The target is a thioredoxin domain-containing protein from Bacteroidota, or possibly one domain of it. Its binding site consists mostly of loops and mixes nonpolar with charged side chains.

Target sequence: MKYLLPVLLAIPLLSCDKADRKLPYYDSADFTPRWDISADTFHQIRPFALIDQKEGKFTEQDIEGKICVVDFFFTSCPGICPKLAVSMAGLQAEFLQDDQVLLLSHSVMPDRDTPAVLQKYATDKQVDFSKWKLLTGKRDEIYELGRKYYFVEEDEGLKRDNDVFLHTENFVLIDQNRRIRGIYNGLDPNSMQALTADIKVLKLE

Starting minibinder sequence: PEDFADLDYNAGLSPRDNFLRLYYYLRDNPDELDDYLRDILFDLEDYDDFDDDGFRYDYYYFYSRYLRKRRR

Predicted starting complex, target first:
Amino acid sequence: MKYLLPVLLAIPLLSCDKADRKLPYYDSADFTPRWDISADTFHQIRPFALIDQKEGKFTEQDIEGKICVVDFFFTSCPGICPKLAVSMAGLQAEFLQDDQVLLLSHSVMPDRDTPAVLQKYATDKQVDFSKWKLLTGKRDEIYELGRKYYFVEEDEGLKRDNDVFLHTENFVLIDQNRRIRGIYNGLDPNSMQALTADIKVLKLE
Amino acid sequence: PEDFADLDYNAGLSPRDNFLRLYYYLRDNPDELDDYLRDILFDLEDYDDFDDDGFRYDYYYFYSRYLRKRRR
């Protein structure tokens, strides 16, 4: 007489999407996370007027309601910028079909990086214009955005004004209301995985 | 720490020579730069194609990262 015990297969509940994970907010260059914010007064990327690689006017209205990843570069930047462009291309591929997500690369040398120069760079890097904007415009506006709104100035600094650049390997994640929700090392694959996951969190807000 | 002043930007040198001073110092002292930055810096293949802005940018970027690591 053979006893057949039924094997009860435990089906794990696999829905991680039911977690109420939230992202903090950031309002300072030290990147201390903030959790209890007043929407009316919290740090927000200001209105801006830039120029994209197709000579189009690009403003905060073009990103209203969208999740954006922001970085800084210039087309002839050696060293880190090629690596950062690879990371941005990875985000482009991941979110290509997601019209809620935009990638915004700001030139730190806008006098040299004209729209035509940016368009050539976009071709060389296989940039999809619908997903990835390369932005030029007035140097003072890009540098104010970088220093005061994206908090890019984090270097030890050197003593000469004409040699001060926006120096960052970081990507900045902004939400649908132009608020900073994360800062990520664009040269670190683990940080880039965290950025990708955090974009998906913001999509559920 | 005694080499700080020797690595500061020297206006009597070209941007290229300022960058190359830093480059060769870090090659001889690789532990003074974070590992992931070493690969970027020492795998540069085409620095002869850099313009002056490229040399200035890389000098200030890598020098600032060197200084940051020394303070940790």

The binder meets this site mainly through its second and third helices and the loop between them. It has 72 residues, so every higher residue number below belongs to the target. All structures and outcomes here come from computation, not from experiment.

## Round 1

If the Y57F/R68K variant were built, would it bind better than the starting design?

Result: Probably not; they are predicted to be even. On the third helix, Phe57 keeps the tyrosine's contacts with target Phe74, Cys77, Phe165 and His167 and adds Ile80, suggesting that the hydroxyl is dispensable here. Lys68 pairs with target Glu153, whereas the arginine pairs with Glu169. The starting design remains the running best.

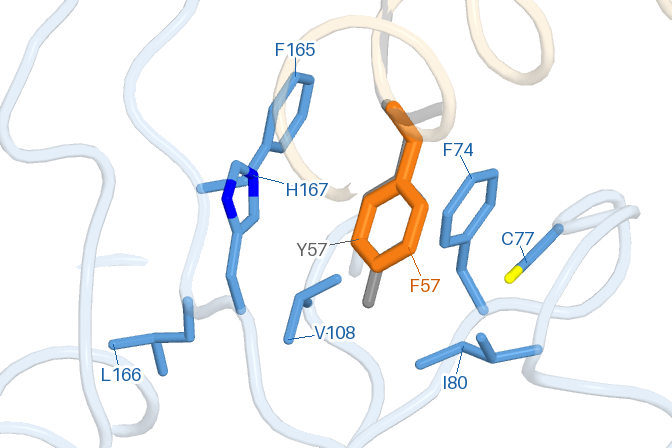
Y57F near target Phe74, Cys77 and His167, with the old side chain gray, the new one orange and target residues blue. Throughout, dashed lines are the polar contacts of just the one model drawn; only those that persist from model to model count as bonds in the text.

## Round 2

How do L37S, D58L and Y61R alter the interaction?

Result: The predicted interaction is diminished. Arg61 forms salt bridges with target Glu154 and Glu169 but gives up the tyrosine's contact with Ile80. Ser37 loses a faint touch on target Leu187, while Leu58, like the aspartate, rests against Pro78. Lost nonpolar contact may outweigh the new charge pairs.

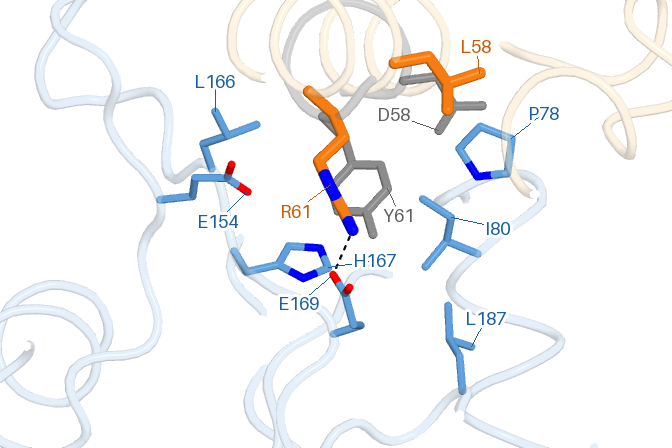
Y61R and D58L with target Pro78, Ile80, Glu154 and Glu169.

## Round 3

Is it true that Y61F and R71H would leave binding unaffected?

Result: Yes, predicted binding is essentially unaffected. Phe61 still lies against target Ile80 and Glu169, without the hydrogen bond to the latter. Near the binder's end, His71 drops the arginine's salt bridge to target Glu156. Neither polar link appears essential.

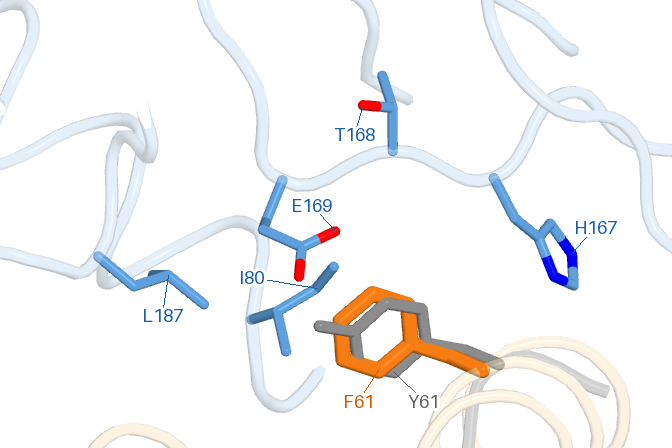
Y61F beside target Ile80 and Glu169.

## Round 4

If we swap in I40M and Y57F, does the binder hold on any differently?

Result: Yes, it is expected to lose some hold. On the second helix, Met40 keeps target Ile80, Lys83 and Leu187 but loses Gly79. Phe57 gains Ile80, this time leaving Phe165 and His167. Since the round 1 variant tolerates Y57F, the long, flexible methionine is the likelier cause, though it is not tested alone.

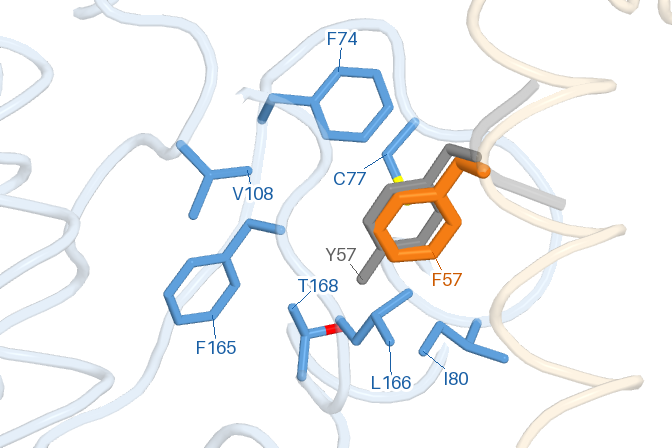
Y57F among target Phe74, Cys77 and Ile80.

## Round 5

Could G54D, D58N and R68K cost the binder some grip?

Result: Yes, the modelled grip loosens. Asp54 gains a salt bridge to target Arg112, and Lys68 pairs with Glu154 in place of Glu169. However, Asn58 only grazes target Pro78, and binder Tyr60 shifts from Phe165 and His167 to Arg160 and Val164. Replacing the tiny glycine may disturb how the third helix sits.

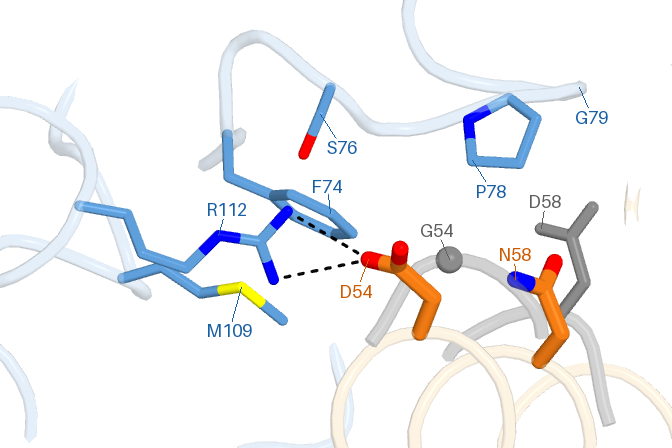
G54D and D58N near target Phe74, Pro78 and Arg112.

## Round 6

Should the Y9I/L44D/D58N variant be considered a downgrade from the running best?

Result: Yes, a predicted downgrade. Ile9 only brushes target Arg160, and Asn58 trades packing against Pro78 for a hydrogen bond to its backbone. Asp44 loses the leucine's light contact with target Gly79, and binder Ile40 comes away from Gly79 and Ile80. A charge may be unwelcome beside this nonpolar stretch.

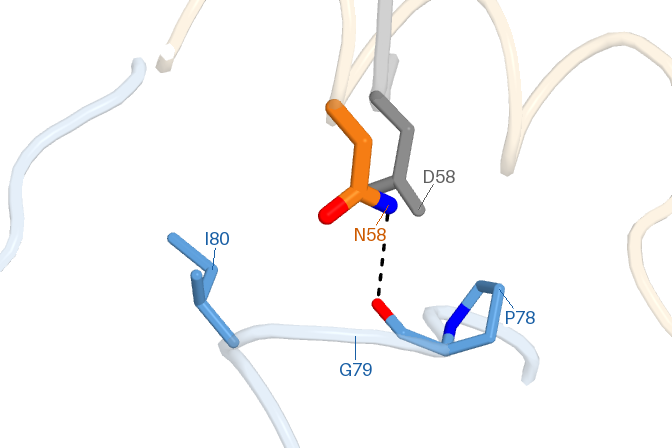
D58N beside target Pro78, Gly79 and Ile80.

## Round 7

Would a variant with I40V, D58F and R71K beat the running best at binding?

Result: Probably not; it is predicted to fall far short. The original residues touch the target's Ile80 patch, Pro78 and Glu156, respectively. The variant cannot be placed reliably on the target, so there are no new contacts to explain the drop. Crowding by the bulky Phe58 is one possibility.

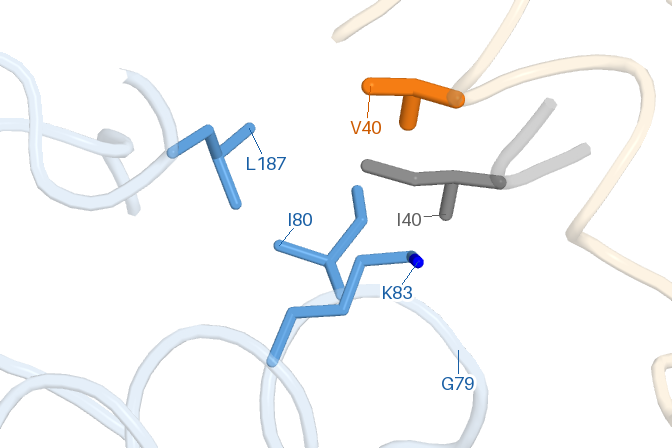
I40V with target Gly79, Ile80, Lys83 and Leu187.

## Round 8

What do Y36F, L44K and R56L do to the interaction?

Result: The computed interaction is greatly diminished. The mutations remove the hydroxyl that bonds to target Glu169, put a charge near Gly79, and remove the arginine that pairs with Asp163. No trustworthy bound structure emerges, and the three effects cannot be separated.

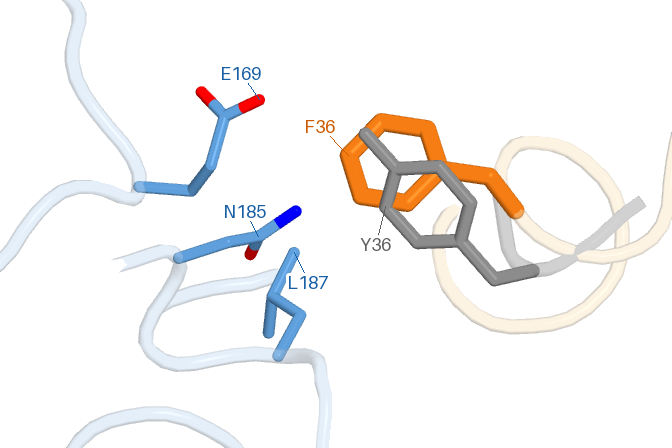
Y36F laid onto the earlier design's pose, near target Glu169, Asn185 and Leu187.

## Round 9

Would Y36N and D58L leave binding as it is?

Result: No, predicted binding rises. Asn36 gives up the tyrosine's contacts with target Glu169 and Leu187. Leu58 stays against Pro78, whose nonpolar ring plausibly suits leucine better than aspartate. Elsewhere, binder Asp51 gains a hydrogen bond to target Ser76, and Tyr57 gains one to the His167 backbone. D58L also appears in the losing round 2 variant, so context matters and neither mutation earns sole credit. Both carry forward into the new running best.

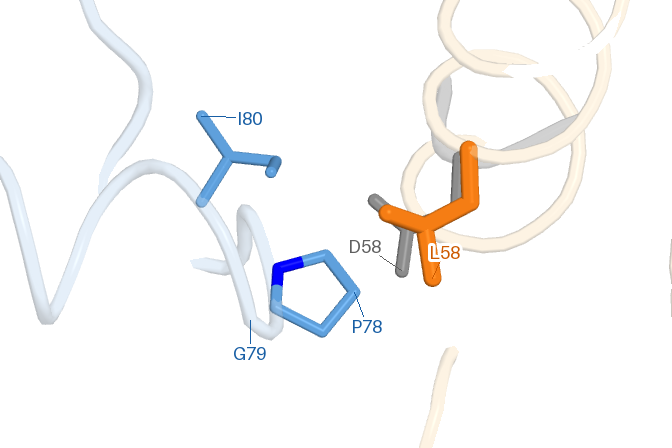
D58L beside target Pro78, Gly79 and Ile80.

## Round 10

With L58Q and F62L swapped in, does the binder's hold change?

Result: Yes, it is predicted to lose much of its hold. Polar Gln58 scarcely reaches target Pro78, and Leu62 loses the phenylalanine's slight contact with Ile80. Binder Tyr57 also parts from target Cys77 and Ile80. This fits a need for nonpolar cover around the proline.

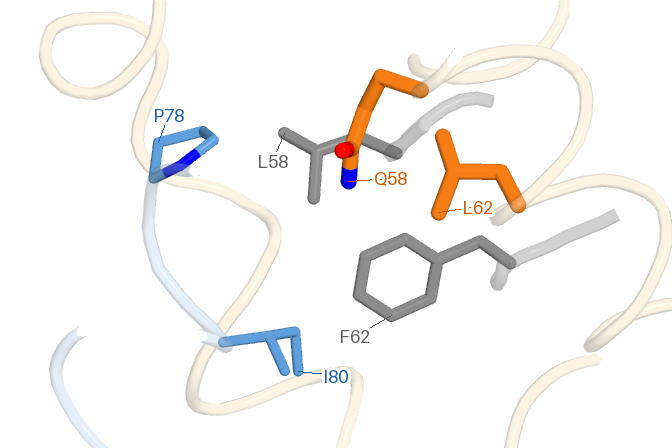
L58Q and F62L with target Pro78 and Ile80.

## Round 11

Could G54A and Y57R loosen the binder's grip?

Result: Yes, the expected grip loosens sharply. Ala54 makes fuller contact with target Pro78 than glycine does. Arg57 keeps Phe74 and reaches Met109 and the Phe165 backbone, but abandons Cys77, Ile80, Leu166 and His167. Losing the aromatic ring from this largely nonpolar pocket is a likely cause, although alanine may contribute.

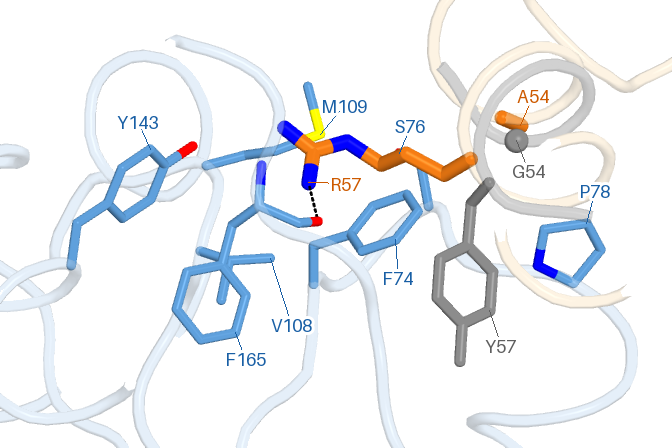
Y57R and G54A near target Phe74, Pro78, Met109 and Phe165.

## Round 12

Is the I40V/Y61I/Y66L variant a downgrade from the running best?

Result: No, it is a large predicted upgrade. Val40 keeps target Ile80, Lys83 and Leu187 and adds Gly79. Ile61 leaves Glu169 but stays on Ile80 and gains Glu154 and Leu166. Position 66 has no lasting target contact before or after. Binder Asn36 now meets target Leu187 and Asp188, and Asp43 pairs with Lys83.

Smaller, branched side chains may let both helices settle more snugly. Yet I40V also appears in the round 7 loss, so the credit belongs to the set. All three mutations carry forward.

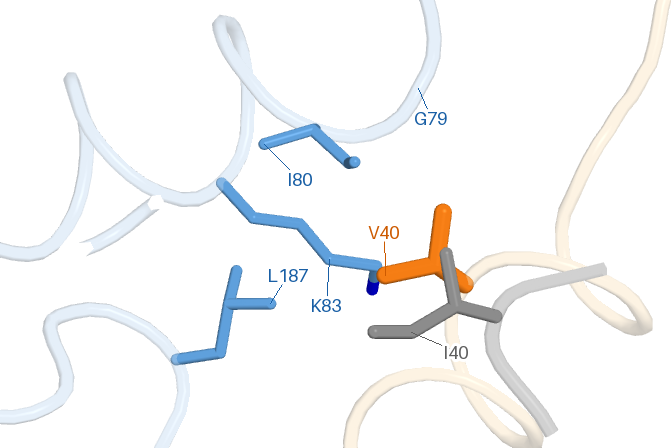
I40V among target Gly79, Ile80, Lys83 and Leu187.

## Round 13

Assuming the L44S/D53M variant were built, would it outdo the running best?

Result: Probably not; predicted binding falls far short. In the running best, Asp53 lies against target Met109 and pairs with Arg112, while Leu44 skims Gly79. Methionine cannot form that salt bridge, which may matter, but the variant's placement is too uncertain to show new contacts.

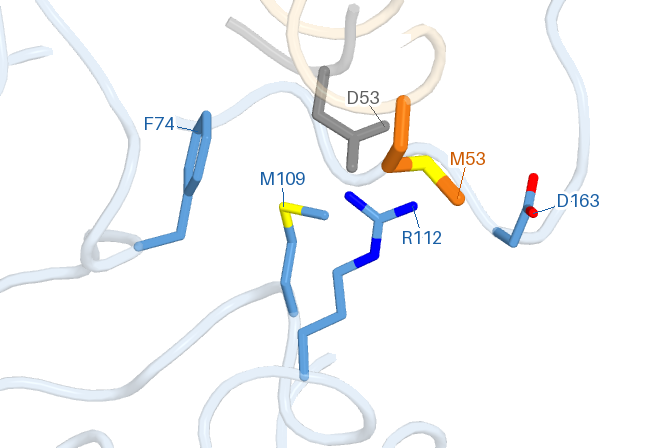
D53M near target Phe74, Met109 and Arg112.

## Round 14

How do Y57Q and I61R change the interaction?

Result: The modelled interaction is much diminished. Gln57 keeps target Phe74 and hydrogen-bonds to His167, but loses Cys77, Ile80 and Leu166. Arg61 retains Ile80 and forms salt bridges with Glu154 and Glu169, while leaving Leu166. Again, extra polar links seem a poor exchange for nonpolar packing.

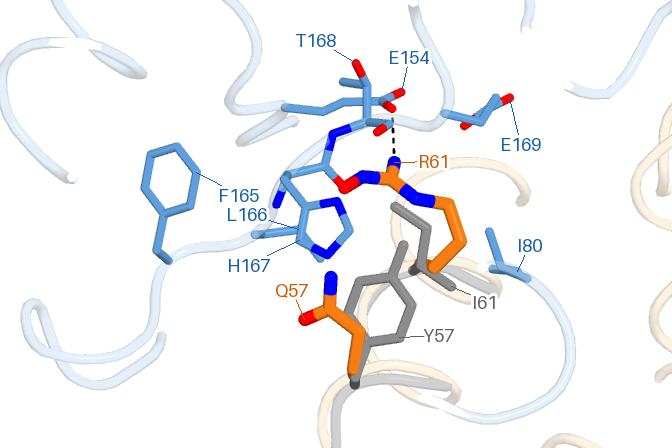
I61R and Y57Q with target Ile80, Glu154, His167 and Glu169.

## Round 15

Is it true that G54M and L67Y would make no difference to binding?

Result: No, predicted binding drops steeply. Binder Gly54 sits close to target Phe74, Ser76 and Pro78, and Leu67 rests on Leu158. Either larger replacement could crowd the interface, but without a dependable bound structure this remains an inference.

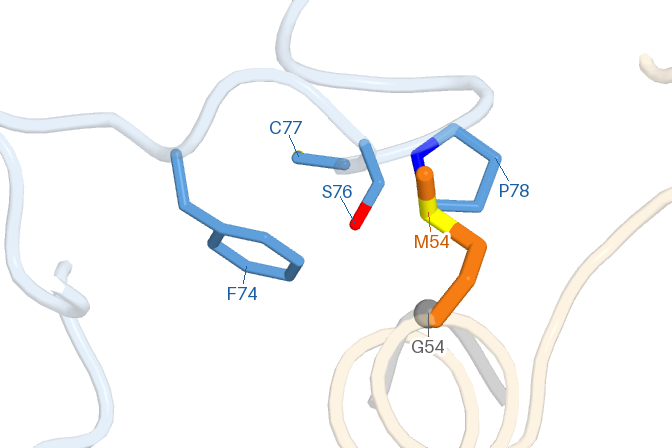
G54M laid onto the earlier design's pose, near target Phe74, Ser76 and Pro78.

## What this target wants

The best design overall comes from round 12. It carries Y36N, I40V, D58L, Y61I and Y66L, and is predicted to bind far better than the start.

Final sequence: PEDFADLDYNAGLSPRDNFLRLYYYLRDNPDELDDNLRDVLFDLEDYDDFDDDGFRYLYYIFYSRLLRKRRR

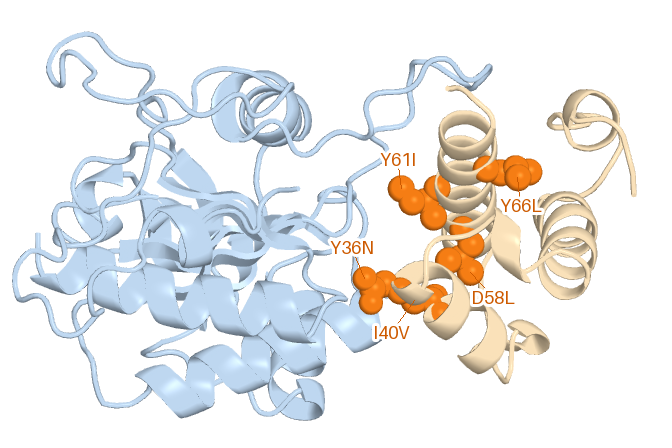
The final complex, with the target pale blue, the binder pale orange and side chains that differ from the start as orange spheres.

The predictions favor a nonpolar core. Binder position 57 suits an aromatic ring among target Phe74, Cys77, Ile80, Leu166 and His167. Around it, the best combination has leucine at 58 against Pro78, and compact, branched residues at 40 and 61 against Ile80. Binder Tyr60 and Leu67 cover target Leu158.

At the rim, the favored design matches charges: binder Asp51 and Asp53 with target Arg112, Asp43 with Lys83, and Arg65 and Arg68 with Glu154.

The predictions disfavor variants that replace Gly54, put arginine or glutamine at 57, arginine at 61, methionine at 40 or 53, an amide or phenylalanine at 58, or a polar residue at 44. Each of these is tested only alongside other mutations, but together they suggest keeping the nonpolar packing intact before adding salt bridges.